Mutating a Minibinder Against an Archaeal Phosphoribosyltransferase Domain

The target is a phosphoribosyltransferase domain-containing protein from Archaea.

Target sequence: MDKVYLTWWQVDRAIFSLADKLREYKPDVIVGIARGGLIPAVRLSHILGDIELKIIDVKFYTDINEHAEMPKITIPIYGDLKDKRVVIVDDVSDTGKTLQVVINEVKRLGAKEIKVACLAMKPWTSVVPDFYVFRTDKWIVFPWEEFPVVVRE

Starting sequence of the 90-residue binder: MKTPSLEVVLPNPKGGDLRQTLSASEDENGKVTVTVTIRDENGKILEEFSVEIKSEEQYELLQNMMLSTLEAEEAIKSAKEVIEKIKKQN

Folding the sequences together gives this model.
Amino acid sequence: MDKVYLTWWQVDRAIFSLADKLREYKPDVIVGIARGGLIPAVRLSHILGDIELKIIDVKFYTDINEHAEMPKITIPIYGDLKDKRVVIVDDVSDTGKTLQVVINEVKRLGAKEIKVACLAMKPWTSVVPDFYVFRTDKWIVFPWEEFPVVVRE
Amino acid sequence: MKTPSLEVVLPNPKGGDLRQTLSASEDENGKVTVTVTIRDENGKILEEFSVEIKSEEQYELLQNMMLSTLEAEEAIKSAKEVIEKIKKQN
Repeated sequence: MDKVYLTWWQVDRAIFSLADKLREYKPDVIVGIARGGLIPAVRLSHILGDIELKIIDVKFYTDINEHAEMPKITIPIYGDLKDKRVVIVDDVSDTGKTLQVVINEVKRLGAKEIKVACLAMKPWTSVVPDFYVFRTDKWIVFPWEEFPVVVRE
Repeated sequence: MKTPSLEVVLPNPKGGDLRQTLSASEDENGKVTVTVTIRDENGKILEEFSVEIKSEEQYELLQNMMLSTLEAEEAIKSAKEVIEKIKKQN
């Protein structure tokens, strides 16, 4: 099976590795991408001394012809990011489509500088994170995604 | 041979980040060899270890080692130890 299963411990170690890199960047604000990005974003906020945390959610709508998906922000409401050093956090940079939408929105809100941090990236992504720990073409199963509830018997 | 690859970025306090990769190849006789390679930031090979594996469990040992050892010195040490363990099993 072409899957990589990460444990909570392995994820936490990876988050600490990202935190070490982020100390040099010195972000003012962490923007976590729902849902999978929220877990590393919350953890990083705490590790880095309770850095301000903001949340964004992006939904995709499929074209009826199935040749184009149109990303659309469903945003938690927040003011601006004027003159802020921002790090955008997600769990995986896969296609890069969500990350590009969020990058553009953070720019629109006036960020002074923008970096991207992910636990993992795919070789084919259009948005290579500034910081990442794992690179793989395998399907990554995060500990919060493992074993959706199934009727036991 | 198509074997999914895994790469781990290893923080290196004494320099730039290192990259550790896991790859596998199969020869004409069906033998599977797994190679762990550690490269510096410029792509130069610093360490390379290979071992024949005889089971998916042995592949998973190497994969889990890489997922768990996220610092350069420990990664090199752990790769050698796991490869020696696999060699003794074979």

Every structure here is a computed model, and every binding outcome is a prediction drawn from the modeled interface, not a measurement.

The first candidate is L6E+V8H, in the binder's first strand. Leu6 grazes target Arg135 and Thr136, while Val8 rests against target Phe134. For this variant, the predicted affinity declines sharply. The model finds no reliable placement for the binder, so new contacts cannot be read. Two more polar side chains probably make poor neighbors for the phenylalanine ring.

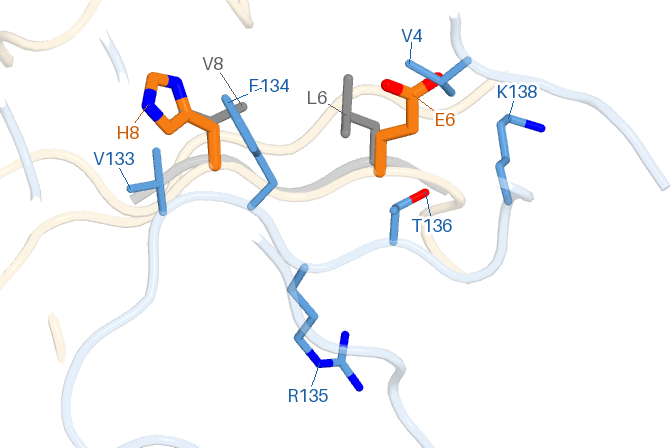
L6E+V8H near target Phe134, Arg135 and Thr136, with old side chains in gray, new ones in orange and target residues in blue. Throughout, dashed lines are the polar contacts of just the one model drawn; the text goes by what most predictions agree on, which may be fewer bonds.

L62F+S68N alters the binder's first helix. Leu62 has no lasting target contact, whereas Ser68 lies against target Trp9 and hydrogen-bonds to target Gln10. The variant is predicted to be affinity-lowering. Phe62 stays out of the interface, and Asn68 keeps the serine's interactions while adding a backbone hydrogen bond with target Arg13. The contacts do not explain the decline.

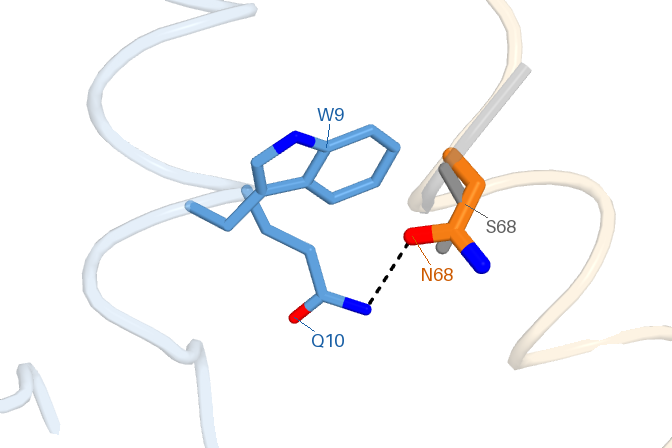
S68N beside target Trp9 and Gln10.

In Q63H+N64I+L70M, the helix residue Gln63 is in marginal contact with target Lys3, Val4 and Lys138, and Asn64 with target Gln10. Leu70, in the loop after the helix, nestles against target Arg13, Ala14 and Phe134. In the modeled complex, the variant binds far less favorably than the parent sequence, and its position is uncertain. Flexible methionine may fill the site less well than branched leucine, though the helix mutations could also be responsible.

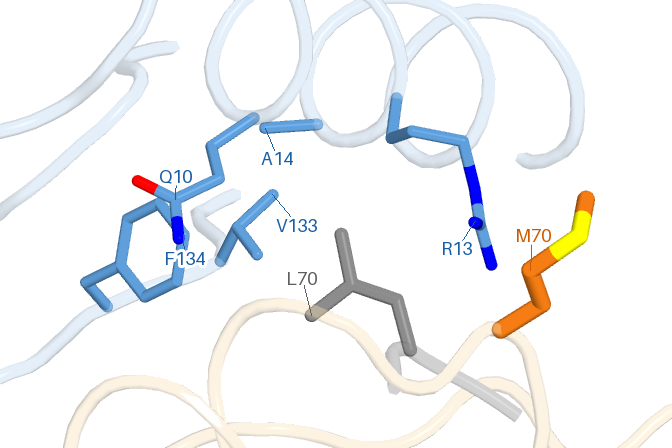
L70M, overlaid on the parent's pose, with target Arg13, Ala14 and Phe134.

P4E+E7K+Y59E changes three charges. Binder Pro4 has no regular partner, and Tyr59 only brushes target Lys138. Glu7 pairs its backbone with target Arg135 and forms a salt bridge with that residue's side chain. The variant is predicted to bind much less strongly than the parent sequence. No dependable complex emerges, plausibly because Lys7 sets a positive charge beside the arginine.

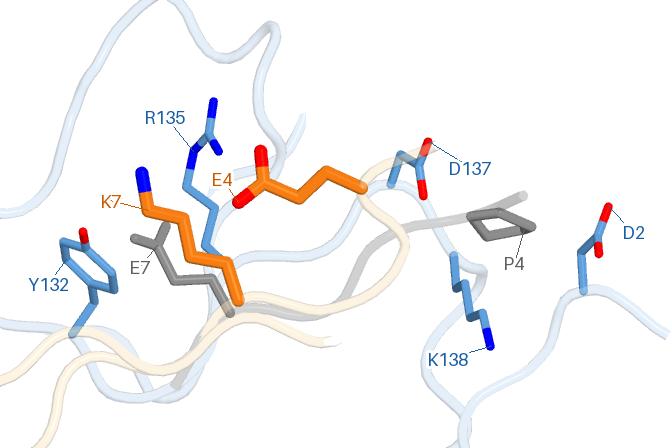
E7K and P4E, overlaid on the parent's pose, with target Arg135, Asp137 and Lys138.

L67N+S68W+L70R remodels the end of the first helix. Binder Leu67 touches target Val4, Leu6, Gln10 and Phe134, Ser68 bonds to target Gln10, and Leu70 covers target Arg13, Ala14 and Phe134. The computed affinity falls steeply, and the binding mode is unresolved. Tryptophan may crowd the serine's site, while Arg70 would bring a like charge toward target Arg13.

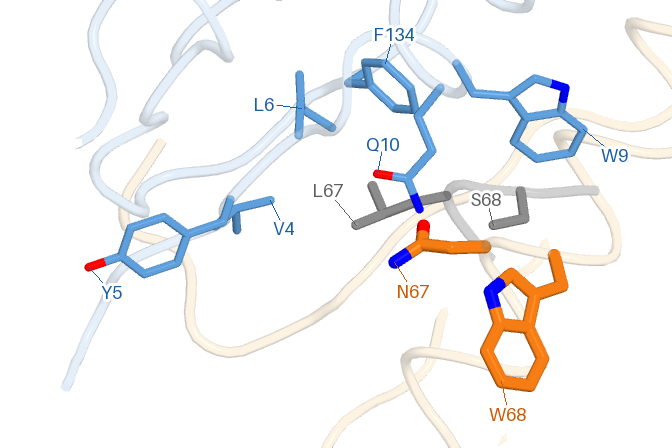
S68W and L67N, overlaid on the parent's pose, with target Leu6, Trp9, Gln10 and Phe134.

The next candidate is T3K+P11N+L67A. Among the binder's loop residues, Thr3 makes no consistent contact and Pro11 skims target Ser17. Leu67, in the helix, lies against target Val4, Leu6, Gln10 and Phe134. The prediction classes this variant as affinity-enhancing. Lys3 remains free, Asn11 hydrogen-bonds to target Ser17 and Lys21, and Ala67 retains only the Phe134 contact. Asparagine supplies polar groups that proline lacks, and alanine may let the helix settle closer, since binder Gln63 and Asn64 now form hydrogen bonds to the target. The contributions cannot be separated, and all three mutations enter the parent sequence.

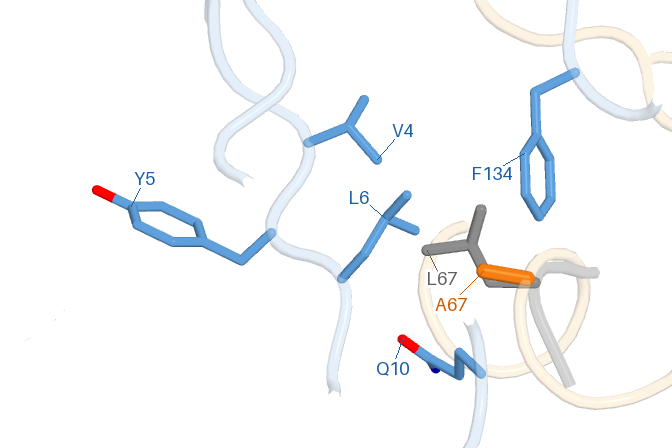
L67A among target Val4, Leu6, Gln10 and Phe134.

L6Q+Q63E+L70M is built on this new parent. Binder Leu6 lightly touches target Phe134 through Thr136, Gln63 hydrogen-bonds to the backbone of target Lys3, and Leu70 contacts target Arg13, Ala14, Val133 and Phe134. In the model, the variant binds far less favorably than the parent sequence and cannot be placed with confidence. Glutamate lacks glutamine's amide hydrogens, so it may forfeit the Lys3 bond. Met70 also appears in a second poor candidate, again with other mutations.

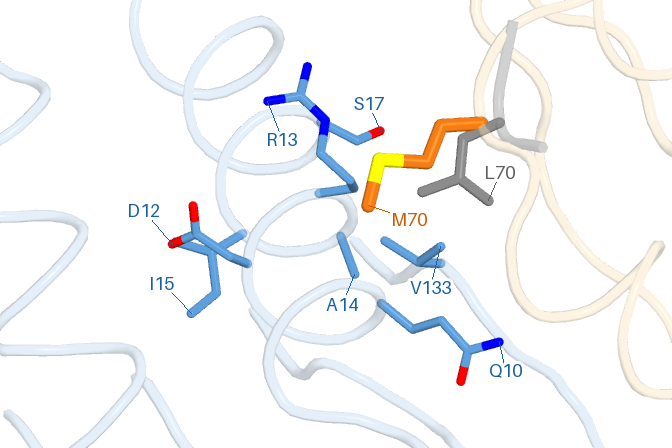
L70M, overlaid on the parent's pose, with target Arg13, Ala14 and Val133.

In V9I+R19Y+E60D, binder Val9 pairs its backbone with target Val133 and leans on both that residue and target Tyr132. Arg19, in the second strand, just reaches the same tyrosine, and Glu60, in the first helix, touches target Met1. This variant is expected to bind less strongly than the parent sequence. Ile9 keeps the backbone pairing and the Tyr132 contact but loses side-chain contact with Val133. Tyr19 remains peripheral, and the shorter Asp60 lets go of Met1. Binder Gln63 gains a hydrogen bond to target Lys138, while Glu7 loses one to Tyr132. A looser overall fit is a reasonable explanation.

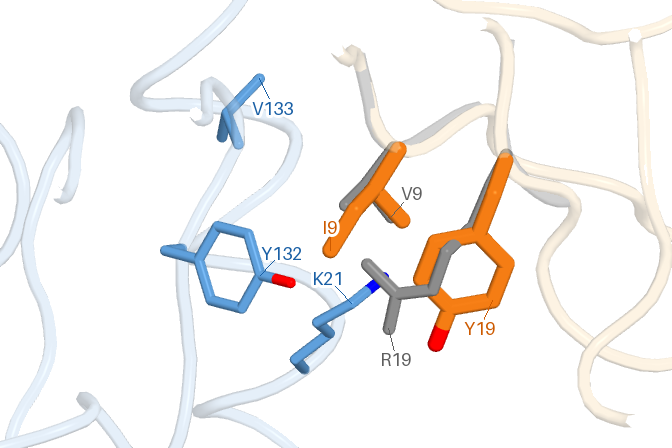
V9I and R19Y near target Lys21, Tyr132 and Val133.

V9M+N64F+S68Q replaces the same valine, next to target Tyr132 and Val133, together with binder Asn64 and Ser68, which both hydrogen-bond to target Gln10. The predicted affinity drops greatly, and no trustworthy arrangement is found. Phenylalanine cannot supply the asparagine's side-chain bond, glutamine may be too long for the serine's place, and methionine lacks the branching that suits valine to a strand.

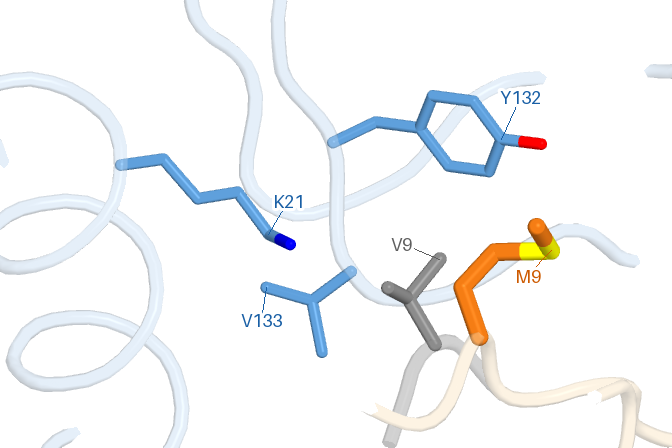
V9M beside target Lys21, Tyr132 and Val133.

E56T+Q63W+N64Y lies along the first helix. Binder Glu56 touches target Met1 and hydrogen-bonds to its backbone, Gln63 bonds to the backbone of target Lys3, and Asn64 bonds to target Gln10. The variant is computed to be strongly affinity-lowering. Thr56 loses contact, while Trp63 lies against target Val4 and Tyr64 against Gln10. The hydrogen bonds at these positions are gone, and aromatic contact apparently does not compensate.

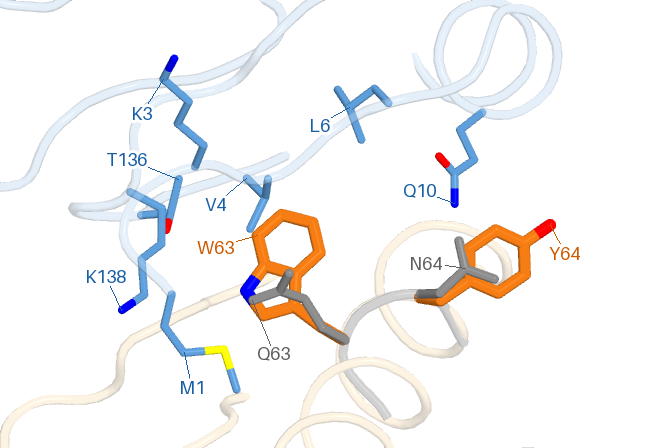
Q63W and N64Y with target Lys3, Val4 and Gln10.

V8G+E56Y+L70H spans the interface. Binder Val8 meets target Phe134, Glu56 holds target Met1, and Leu70 sits against target Arg13, Ala14, Val133 and Phe134. The modeled variant binds much less favorably than the parent sequence, with no well-defined orientation. Glycine removes a side chain and tends to loosen a strand, and histidine is more polar than leucine, so nonpolar contact around Phe134 probably suffers from both sides.

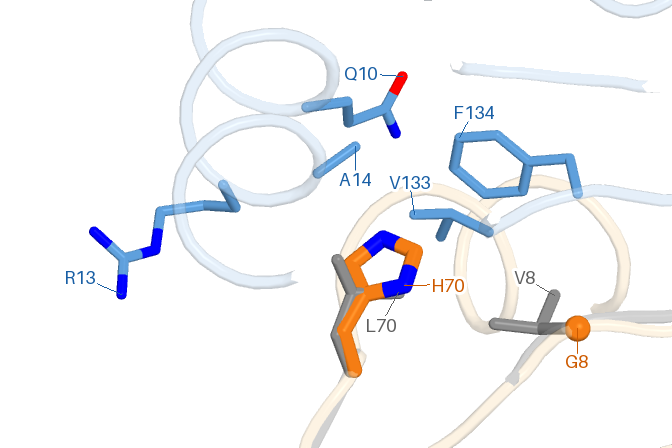
L70H and V8G, overlaid on the parent's pose, with target Arg13, Ala14 and Phe134.

In S5D+E60W, the strand residue Ser5 makes a backbone hydrogen bond with target Thr136 and touches target Lys138, while the helix residue Glu60 contacts target Met1. The variant is predicted to bind more strongly than the parent sequence. Asp5 keeps the serine's interactions and adds a salt bridge to Lys138, and Trp60 lies against target Tyr5. Binder Asn64 and Ala67 gain contacts with target Gln10, although Glu7 loses its bond to target Tyr132, Glu56 its bond to Met1, and Leu70 its contact with target Phe134. The charge pair, the aromatic contact or both could account for the gain. Both mutations join the parent sequence.

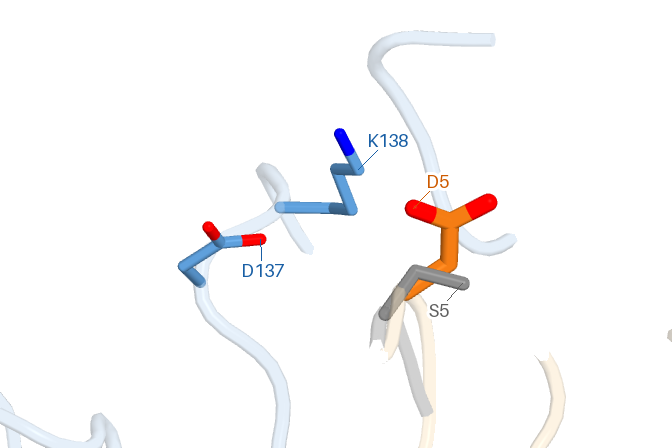
S5D beside target Asp137 and Lys138.

T21S+V82T changes the binder's second strand and second helix, where neither original residue has a persistent target contact. The predicted affinity holds roughly steady. The new residues also stay clear of the target, which probably explains the tolerance. The salt bridge from binder Glu7 to target Arg135 disappears from this model, so it may not be essential. The parent sequence is retained.

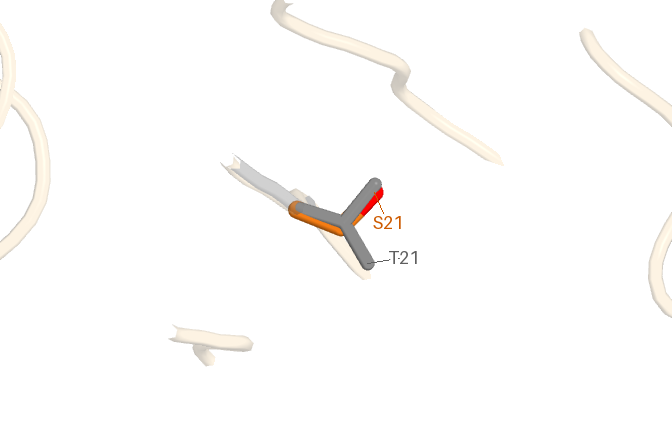
T21S, with no target residue near enough to be shown.

D5T+V9P returns to the first strand, where binder Asp5 engages target Thr136 and Lys138, and Val9 pairs with target Val133 beside Tyr132. The model marks the variant as severely affinity-lowering and gives it no secure placement. Threonine cannot form the salt bridge. Proline is the likelier problem, because it has no backbone amide hydrogen for strand pairing, and an uncharged serine was tolerated at position 5.

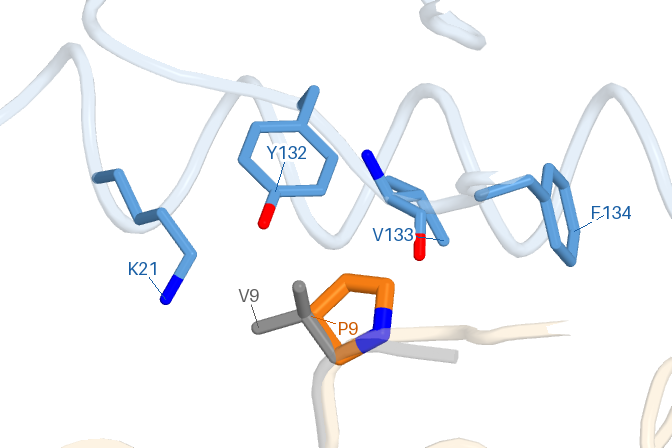
V9P, overlaid on the parent's pose, with target Tyr132, Val133 and Phe134.

In E56I+A67Q+L70H, binder Glu56 touches target Met1, Ala67 touches target Gln10, and Leu70 contacts target Arg13, Ala14 and Val133. In the computed complex, the variant binds far less favorably than the parent sequence, and its geometry is unreliable. Like Asn67 before it, Gln67 puts a polar amide near a largely nonpolar patch, and His70 again removes the leucine. Either could contribute, as could Ile56.

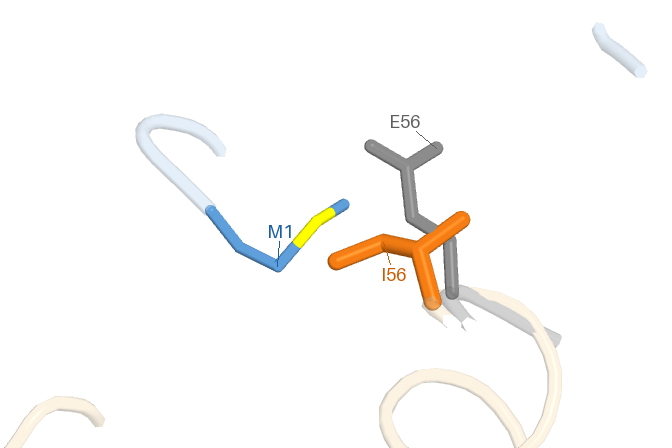
E56I, overlaid on the parent's pose, beside target Met1.

The best design carries T3K+S5D+P11N+E60W+L67A. It is predicted to bind far better than the starting sequence, and its interface is modeled with confidence.

Final sequence: MKKPDLEVVLNNPKGGDLRQTLSASEDENGKVTVTVTIRDENGKILEEFSVEIKSEEQYWLLQNMMASTLEAEEAIKSAKEVIEKIKKQN

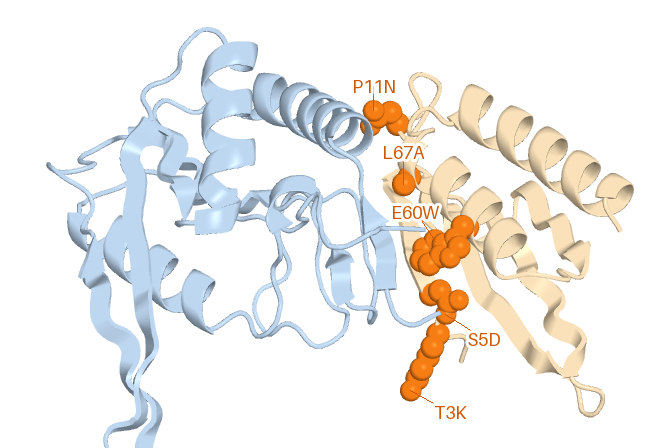
The final complex, with the target in pale blue, the binder in pale orange and the side chains that differ from the start as orange spheres.

For this target, the predictions favor a binder strand whose backbone pairs with target Val133, Arg135 and Thr136. Along it, acidic Asp5 and Glu7 face target Lys138 and Arg135, nonpolar Leu6 and Val8 meet target Phe134, and compact Val9 fits against target Tyr132 and Val133. Nearby, binder Asn11 and Asp17 offer target Lys21 a hydrogen bond and a salt bridge.

On the helical side, the favored binder has Glu56 and Tyr59 at target Met1, aromatic Trp60 at target Tyr5, and Gln63 at target Val4. Small side chains surround target Gln10, with Asn64 and Ser68 providing hydrogen bonds and Ala67 a nonpolar contact. Binder Leu70 covers target Arg13, Ala14 and Val133, and Glu74 pairs with that arginine.

The predictions disfavor proline or glycine in the pairing strand, a positive charge at binder position 7, polar residues at 6, 8 and 67, larger side chains at 9, 63, 64 and 68, and replacement of Glu56 or Leu70. Because every candidate combines mutations, these preferences are inferred from groups and are not established for any single position.